The target is an ABM domain-containing protein from Methanospirillum.

Target sequence: MSMLVVIAECRILPDHWQEFEEEMEIITELVKSESGCLRYDTTTSIEEPGLFYIIEEWESKEHFNAHLKTPHMVNHKNVAATWAAKPVRLSLYEVLTIQHIEI

Starting binder sequence: MRRVIEEYTKDQKRLAEYLLMRRIAFLRRKAEKTTDEEKKAQYLKEAGEAEAVLEAVEKDEAILEVDDDGNLYAYTN

Co-folded model of the target and the binder:
């Protein structure tokens, strides 16, 4: 069963950057408690203000699909949609393994 | 009409936690932005009450209710 890496590309309207950051702090704690969640990190682009990337790792595509169906994610998506400058782009990467090395 | 949820699921628990955390964040934002000391104190009081309910939800000690529209309510006795 392949692991899944997801990158969500979110462009948020300037009036809502603070609200989005607070929302991501809240939702991240709940998502990290979900079955199969290995990573769920929100980052911001240094070069493009208002561009956020959510970096996710899931044990499987099935775990990610279940995550999307949770009531808290459904609610989150509806709220966040009102802040988005454009639709969120999800990039899904099916990977065989993940190896962590230190430099 | 609100109906008590006798034994709530993990999904219901997480939704309640999510909604409470958002309410707390909203109230604390209002408290930070207002220059009215009485309003500020009220917002912080309400945030503290919601935080107590959140702790109860996390411990499976809160009462959850749902109405006919699917809205979720959480409180303590």
């Amino acid at each position: 069963m392949s692991m899944l890496v997801v990158i969500a590309e979110c462009r948020i309207l300037p009036d809502h950057w603070q609200e989005f950051e607070e929302e991501m702090e809240i939702i991240t704690e709940l998502v990290k408690s979900e079955s199969g969640c290995l990573r769920y990190d929100t980052t911001t682009s240094i070069e493009e203000p208002g561009l956020f990337y959510i970096i996710e790792e899931w044990e499987s595509k099935e775990h990610f699909n279940a995550h999307l169906k949770t009531p808290h994610m459904v609610n989150h998506k509806n709220v966040a949609a009102t802040w988005a400058a454009k639709p969120v782009r999800l990039s899904l990467y099916e990977v065989l393994t993940i190896q962590h090395i230190e430099i | 009409m609100r109906r008590v949820i006798e034994e709530y699921t993990k999904d219901q628990k997480r939704l309640a936690e999510y909604l409470l955390m958002r309410r707390i964040a909203f109230l604390r934002r209002k408290a930070e932005k207002t220059t009215d000391e009485e309003k500020k104190a009220q917002y912080l009081k309400e945030a503290g009450e919601a935080e107590a309910v959140l702790e109860a939800v996390e411990k499976d000690e809160a009462i959850l209710e749902v109405d006919d529209d699917g809205n979720l309510y959480a409180y303590t006795n």

Every structure and every effect on binding described here is a computational prediction, not a measurement.

## Round 1: position 21

The first replacement is Met21 to Val, in the binder's first helix, where the methionine rests against the target's Ile26 and Leu30. The result is a large predicted loss relative to the starting design, which remains the incumbent. The variant cannot be placed reliably on the target. Valine is also hydrophobic, but it is probably too short to cover this patch, and its branched shape suits a helix less well.

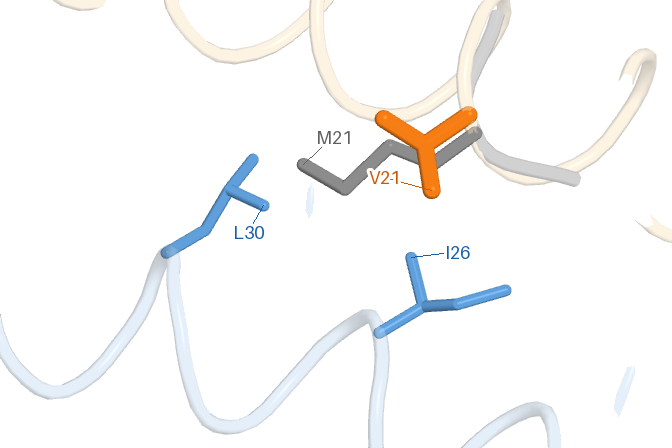
Met21 to Val beside target Ile26 and Leu30, with the old side chain gray, the new one orange and target residues blue. Here and below, any dashes link polar atoms that lie close in one sampled model; some don't hold up in repeat predictions, and the text doesn't count them.

## Round 2: position 29

Farther along the same helix, binder Arg29 to Tyr replaces a residue that forms a salt bridge with target Glu22. The variant is a much poorer predicted binder and is discarded. No dependable binding arrangement emerges. This design may rely on the charge pair at Glu22, or the bulky ring may fit poorly there.

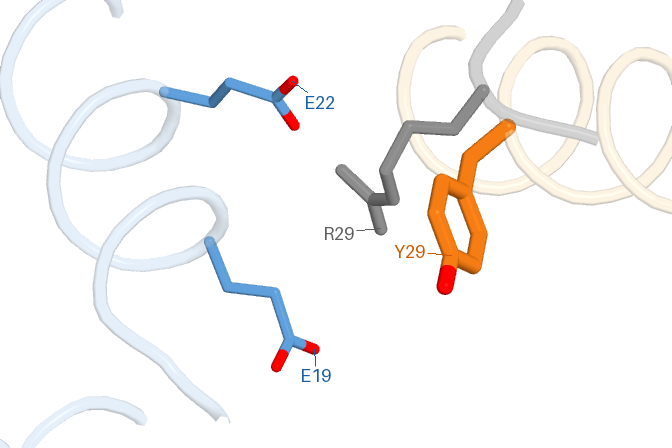
Arg29 to Tyr, shown with target Glu19 and Glu22.

## Round 3: positions 11 and 29

Binder Asp11 to Leu is combined with Arg29 to Leu. The aspartate lies against target Pro71, and the arginine pairs with target Glu22. Binding is predicted to weaken sharply, so neither replacement is kept. The position of the binder becomes uncertain. Removing the Glu22 salt bridge may again contribute, but its effect cannot be separated from that of Leu11.

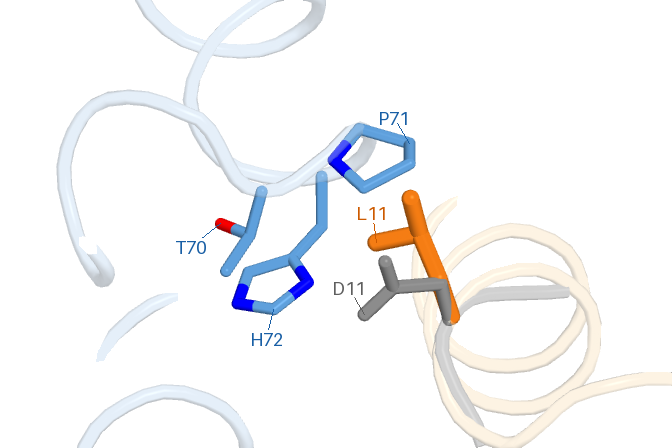
Asp11 to Leu near target Thr70, Pro71 and His72, with the variant laid onto the earlier design's pose.

## Round 4: positions 14, 15 and 19

The binder's first helix receives Arg14 to Ile, Leu15 to Arg and Leu19 to Met. Arg14 hydrogen-bonds to target Ser33, including its backbone, and touches Glu34 and His72. Leu15 contacts target Pro71, while Leu19 only grazes Asn75. The set is predicted to be highly damaging, and the incumbent stands. No reliable complex is obtained. Isoleucine cannot form the Ser33 hydrogen bonds, and arginine brings a charge to a nonpolar contact, but no single cause is isolated.

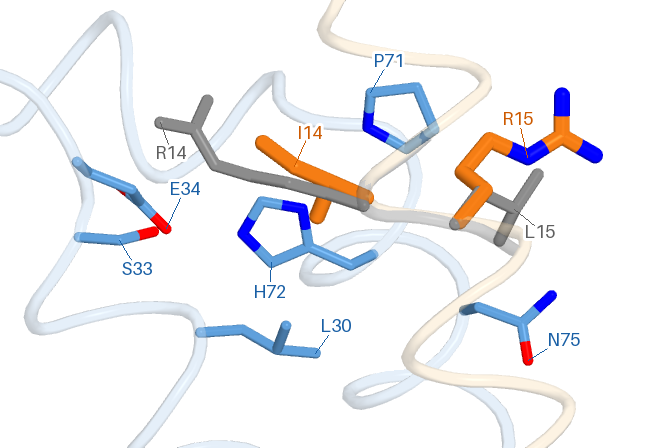
Arg14 to Ile and Leu15 to Arg, laid onto the earlier design's pose, near target Leu30, Ser33, Glu34, Pro71, His72 and Asn75.

## Round 5: position 17

Binder Glu17 to Met alters a first-helix residue that makes only marginal contact with target Leu30. This yields a predicted gain, and the variant becomes the incumbent. Met17 settles against Leu30. A flexible, nonpolar side chain is probably a better neighbor for leucine than a carboxylate, which is costly to shield from water.

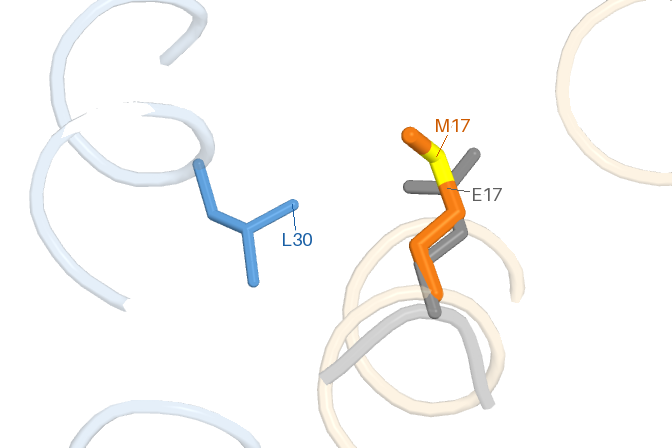
Glu17 to Met beside target Leu30.

## Round 6: positions 25 and 27

Ala25 to Lys and Leu27 to Asn both fall in the binder's first helix. Ala25 just brushes target Ile26, and Leu27 has no consistent target contact. The pair is predicted to be advantageous, and both are carried forward. Lys25 lies along target Glu22 and Ile26 and forms a salt bridge with Glu25, whereas Asn27 stays off the interface. Lysine plausibly suits this site because its hydrocarbon stem covers isoleucine while its charged tip reaches glutamate, although it is not tested alone.

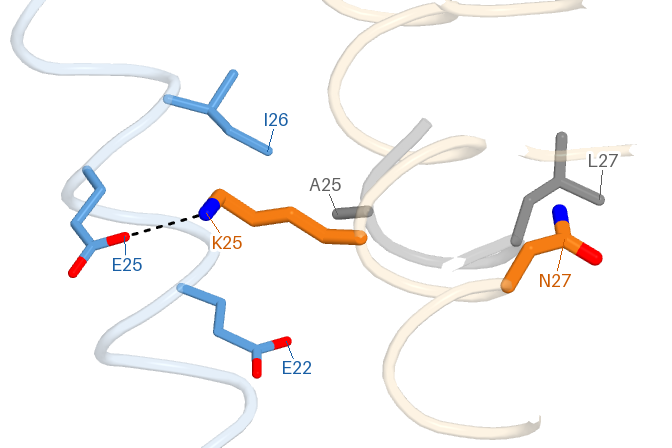
Ala25 to Lys and Leu27 to Asn, shown with target Glu22, Glu25 and Ile26.

## Round 7: positions 14 and 29

The binder replacements are Arg14 to Met and Arg29 to Ile. In the incumbent, Arg14 hydrogen-bonds to target Ser33 and touches Glu34 and His72, while Arg29 forms salt bridges with Glu19 and Glu22. Predicted binding is essentially unchanged, and the incumbent is retained.

Met14 gives up the hydrogen bonds but lies against target Leu30 and His72, and Ile29 touches Glu22. Binder Lys25 now pairs with Glu22, binder Phe26 and Met21 pick up contacts with Glu22 and Leu30, respectively, and binder Glu58 is no longer close to the like-charged target Glu29. These adjustments may offset the lost polar interactions. In particular, Lys25, absent in rounds 2 and 3, may be standing in for Arg29.

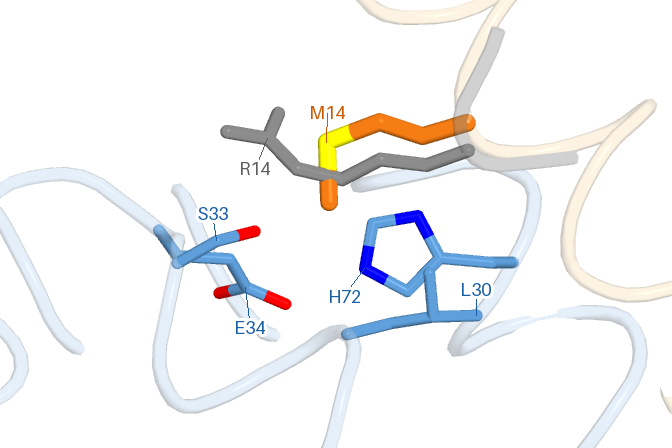
Arg14 to Met among target Leu30, Ser33, Glu34 and His72.

## Round 8: position 22

Binder Arg22 to Met changes a first-helix residue that forms a salt bridge with target Glu23 and contacts Ile26 and Val79. The replacement is predicted to weaken binding and is dropped. Met22 touches Glu23 and Ile26, but cannot form the salt bridge and no longer reaches Val79. Binder Tyr18 also loses target His76, and binder Lys25 loses target Glu25 and Ile26. Arginine's charge and length therefore seem to help seat this part of the helix.

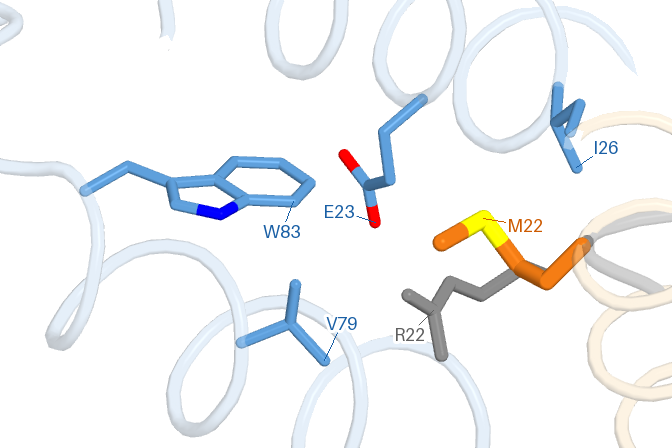
Arg22 to Met among target Glu23, Ile26, Val79 and Trp83.

## Round 9: positions 1, 33 and 38

This round combines binder Met1 to Gly, Lys33 to Arg and Glu38 to Gly. Lys33, late in the first helix, skims target Gln18. Neither the terminal Met1 nor Glu38, in the second helix, engages the target consistently. The combination is predicted to be tolerated without benefit, and it is not adopted. Arg33 hydrogen-bonds to Gln18, while the glycines make no lasting contact. The new bond may be worth little, or may be offset by the flexibility glycine adds to a helix.

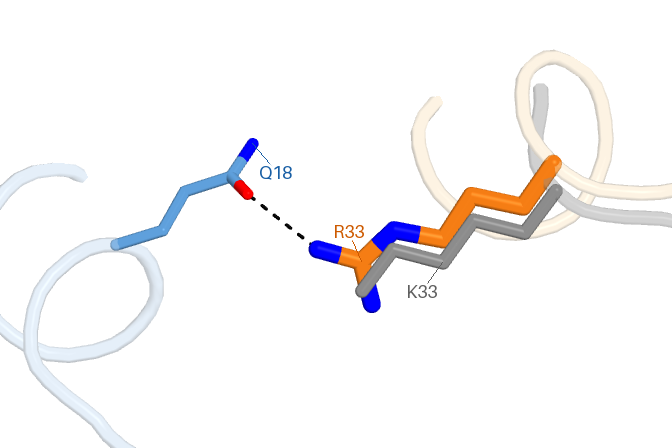
Lys33 to Arg beside target Gln18.

## Round 10: positions 58 and 75

Binder Glu58 to Lys, in the second helix, is paired with Tyr75 to Lys, in the third strand. Glu58 sits near the similarly charged target Glu29, and Tyr75 lies outside the interface. The variant is a better predicted binder and takes over as the incumbent. Lys58 forms a salt bridge with Glu29, while Lys75 makes no steady contact. Turning repulsion into attraction is the likely explanation, though Lys75 could also help by adding positive charge to the partner of an acidic target.

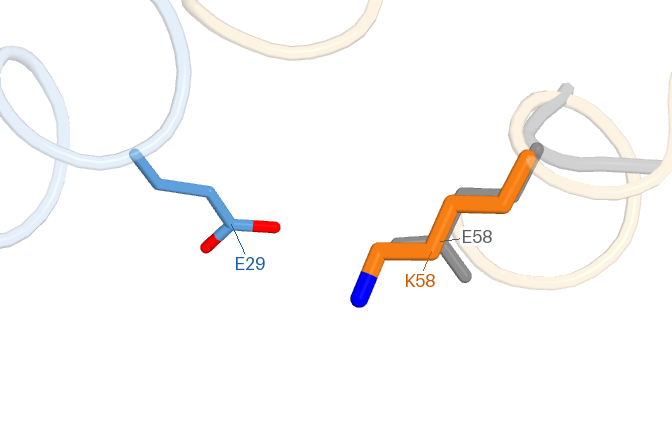
Glu58 to Lys beside target Glu29.

## Round 11: positions 15, 22 and 58

The binder receives Leu15 to His, Arg22 to Gln and Lys58 to Phe. Leu15 touches target Pro71, Arg22 pairs with Glu23 and contacts Ile26 and Val79, and Lys58 pairs with Glu29. A large predicted loss follows, leaving the incumbent in place. The variant finds no well-defined position on the target. Removing the positive partners of Glu23 and Glu29 is a plausible cause, consistent with rounds 8 and 10, and the more polar histidine may add to the cost.

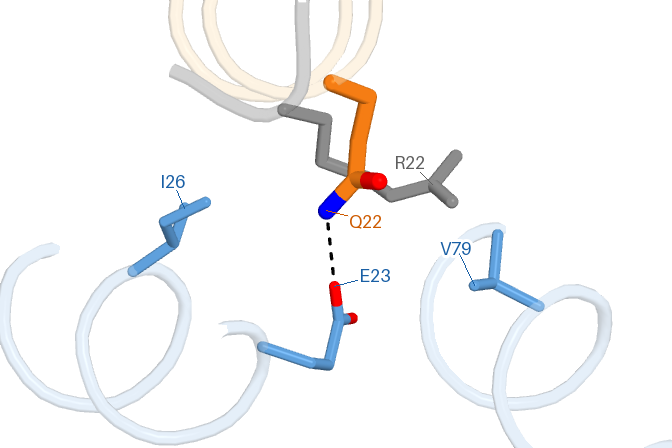
Arg22 to Gln near target Glu23, Ile26 and Val79.

## Round 12: positions 12, 30 and 33

Gln12 to Glu, Lys30 to Met and Lys33 to Arg all lie in the binder's first helix. None of the old residues holds a steady target contact in the incumbent. Together the replacements are predicted to strengthen binding, and all are kept. Arg33 hydrogen-bonds to target Gln18, while Glu12 and Met30 remain off the interface. The same bond appears in round 9 without a net gain, so the contacts alone do not explain this result.

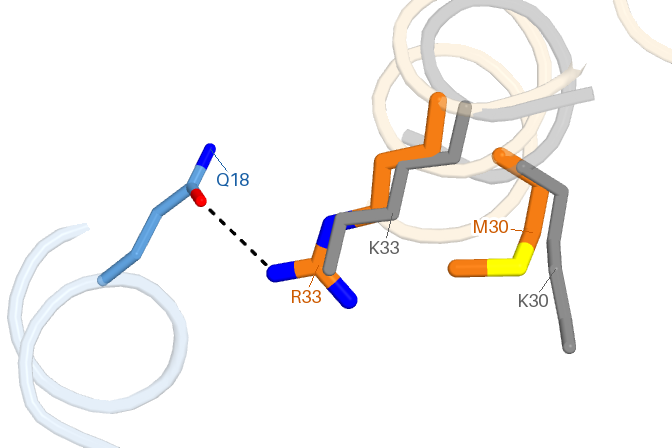
Lys33 to Arg and Lys30 to Met, shown with target Gln18.

## Round 13: positions 11 and 18

Binder Asp11 to His accompanies Tyr18 to His. Asp11 touches target Pro71. Tyr18, in the middle of the first helix, hydrogen-bonds to target Glu23 and nestles among Ile26, Ile27, Leu30, His72, Asn75 and His76. The pair is predicted to be severely damaging and is set aside.

His11 touches target Thr70 as well as Pro71. His18 retains the hydrogen bond and most neighbors but loses Ile26, and binder Arg29 no longer lies snugly against target Glu22. A smaller, more polar ring may fill this partly hydrophobic pocket poorly, although His11 could share responsibility.

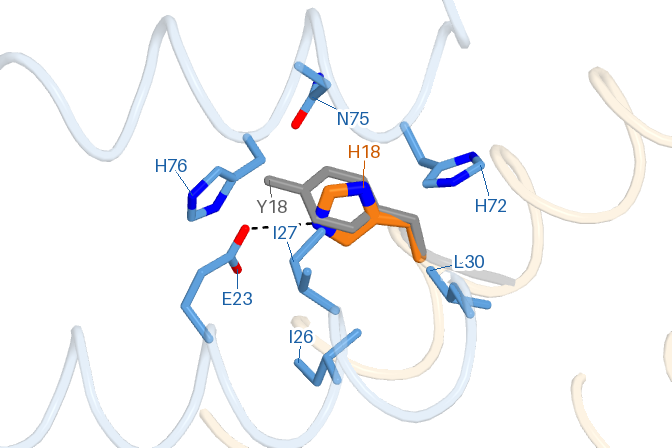
Tyr18 to His among target Glu23, Ile26, Ile27, Leu30, His72, Asn75 and His76.

## Round 14: positions 15 and 17

Binder Leu15 to Glu and Met17 to Arg replace residues that rest on target Pro71 and Leu30, respectively. Predicted binding is far weaker, and the incumbent is unchanged. Both contacts persist, and Arg17 forms a salt bridge with target Glu29, but binder Lys58 loses its own bridge to that residue. The likely result is no additional charge pairing, with charged groups now sitting beside nonpolar target side chains.

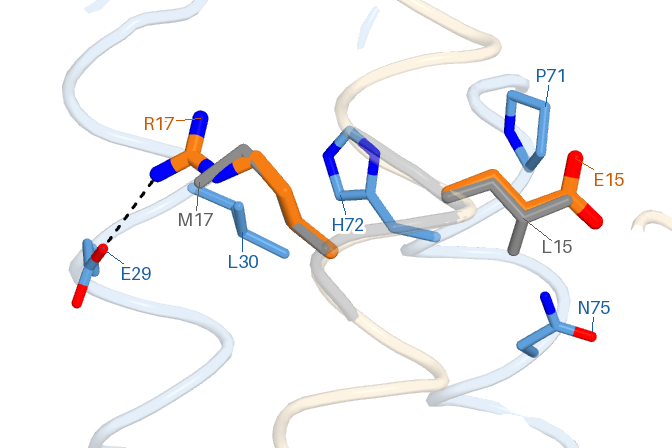
Leu15 to Glu and Met17 to Arg near target Glu29, Leu30, Pro71, His72 and Asn75.

## Round 15: positions 15, 18 and 32

The binder's first helix takes Leu15 to Phe, Tyr18 to Lys and Glu32 to Gln. Leu15 contacts target Pro71, Tyr18 fills its pocket and hydrogen-bonds to Glu23, and Glu32 lightly touches Gln18. This variant is a far poorer predicted binder and is not retained. Its placement on the target is unresolved. Exchanging the broad aromatic ring for a thin, charged chain is the leading suspect, in line with round 13, but the other replacements cannot be excluded.

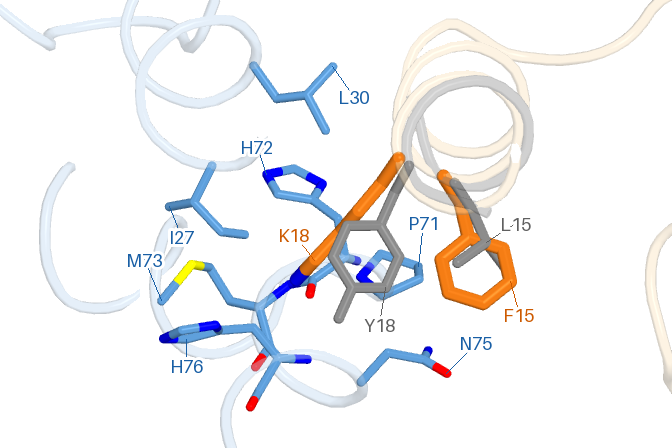
Tyr18 to Lys and Leu15 to Phe, laid onto the earlier design's pose, near target Ile27, Leu30, Pro71, His72, Met73, Asn75 and His76.

## Round 16: positions 25 and 29

Binder Lys25 to Pro is combined with Arg29 to Lys. Lys25 contacts target Glu22 and Ile26 and pairs with Glu25, while Arg29 touches Gln18 and pairs with Glu22. The outcome is a large predicted loss, and the incumbent stays.

Lys29 preserves the Glu22 salt bridge but not the Gln18 contact, and Pro25 has no stable target contact. Binder Arg22, Arg33 and Lys58 also lose their interactions with target Ile26, Gln18 and Glu29, respectively. Proline lacks the backbone hydrogen that a helix needs, so distortion of the binding helix could explain such widespread losses.

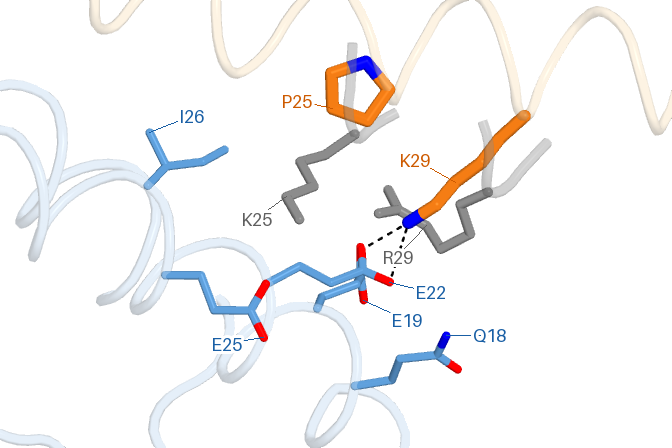
Arg29 to Lys and Lys25 to Pro near target Gln18, Glu19, Glu22, Glu25 and Ile26.

## The resulting design

The best design overall comes from round 12. It is a far better predicted binder than the starting design, and its interface is modelled with confidence. It carries Gln12 to Glu, Glu17 to Met, Ala25 to Lys, Leu27 to Asn, Lys30 to Met, Lys33 to Arg, Glu58 to Lys and Tyr75 to Lys.

Final binder sequence: MRRVIEEYTKDEKRLAMYLLMRRIKFNRRMAERTTDEEKKAQYLKEAGEAEAVLEAVKKDEAILEVDDDGNLYAKTN

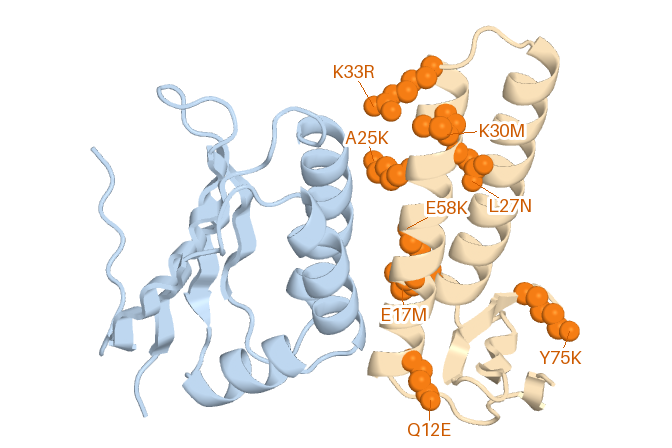
The final complex, with the target pale blue, the binder pale orange and side chains that differ from the start as orange spheres.

## What the predictions favor

The predictions favor an unbroken binder helix with an aromatic and nonpolar center. Binder Tyr18 fills the pocket lined by target Ile26, Ile27, Leu30, His72, Asn75 and His76 and hydrogen-bonds to Glu23. Long, flexible methionines at binder positions 17 and 21 cover target Leu30, with Met21 also reaching Ile26. Binder Asp11 and Leu15 meet target Pro71, and every variant altering either has a predicted loss, though always alongside other replacements.

Around this center, the target's glutamates are best matched by long, positive side chains: binder Arg22 for Glu23, Lys25 for Glu25, Arg29 for Glu22 and Lys58 for Glu29. Binder Arg14 and Arg33 add hydrogen bonds to target Ser33 and Gln18, but these appear less decisive. Arg14 and Arg29 can together give way to methionine and isoleucine in a design that contains Lys25.

The predictions argue against a short, branched residue at binder position 21 and against removing the charge at 22. With less certainty, because the evidence comes from combined replacements, they also disfavor histidine or lysine at 18, charged residues at 15, an acidic residue facing target Glu29, and proline within the binding helix.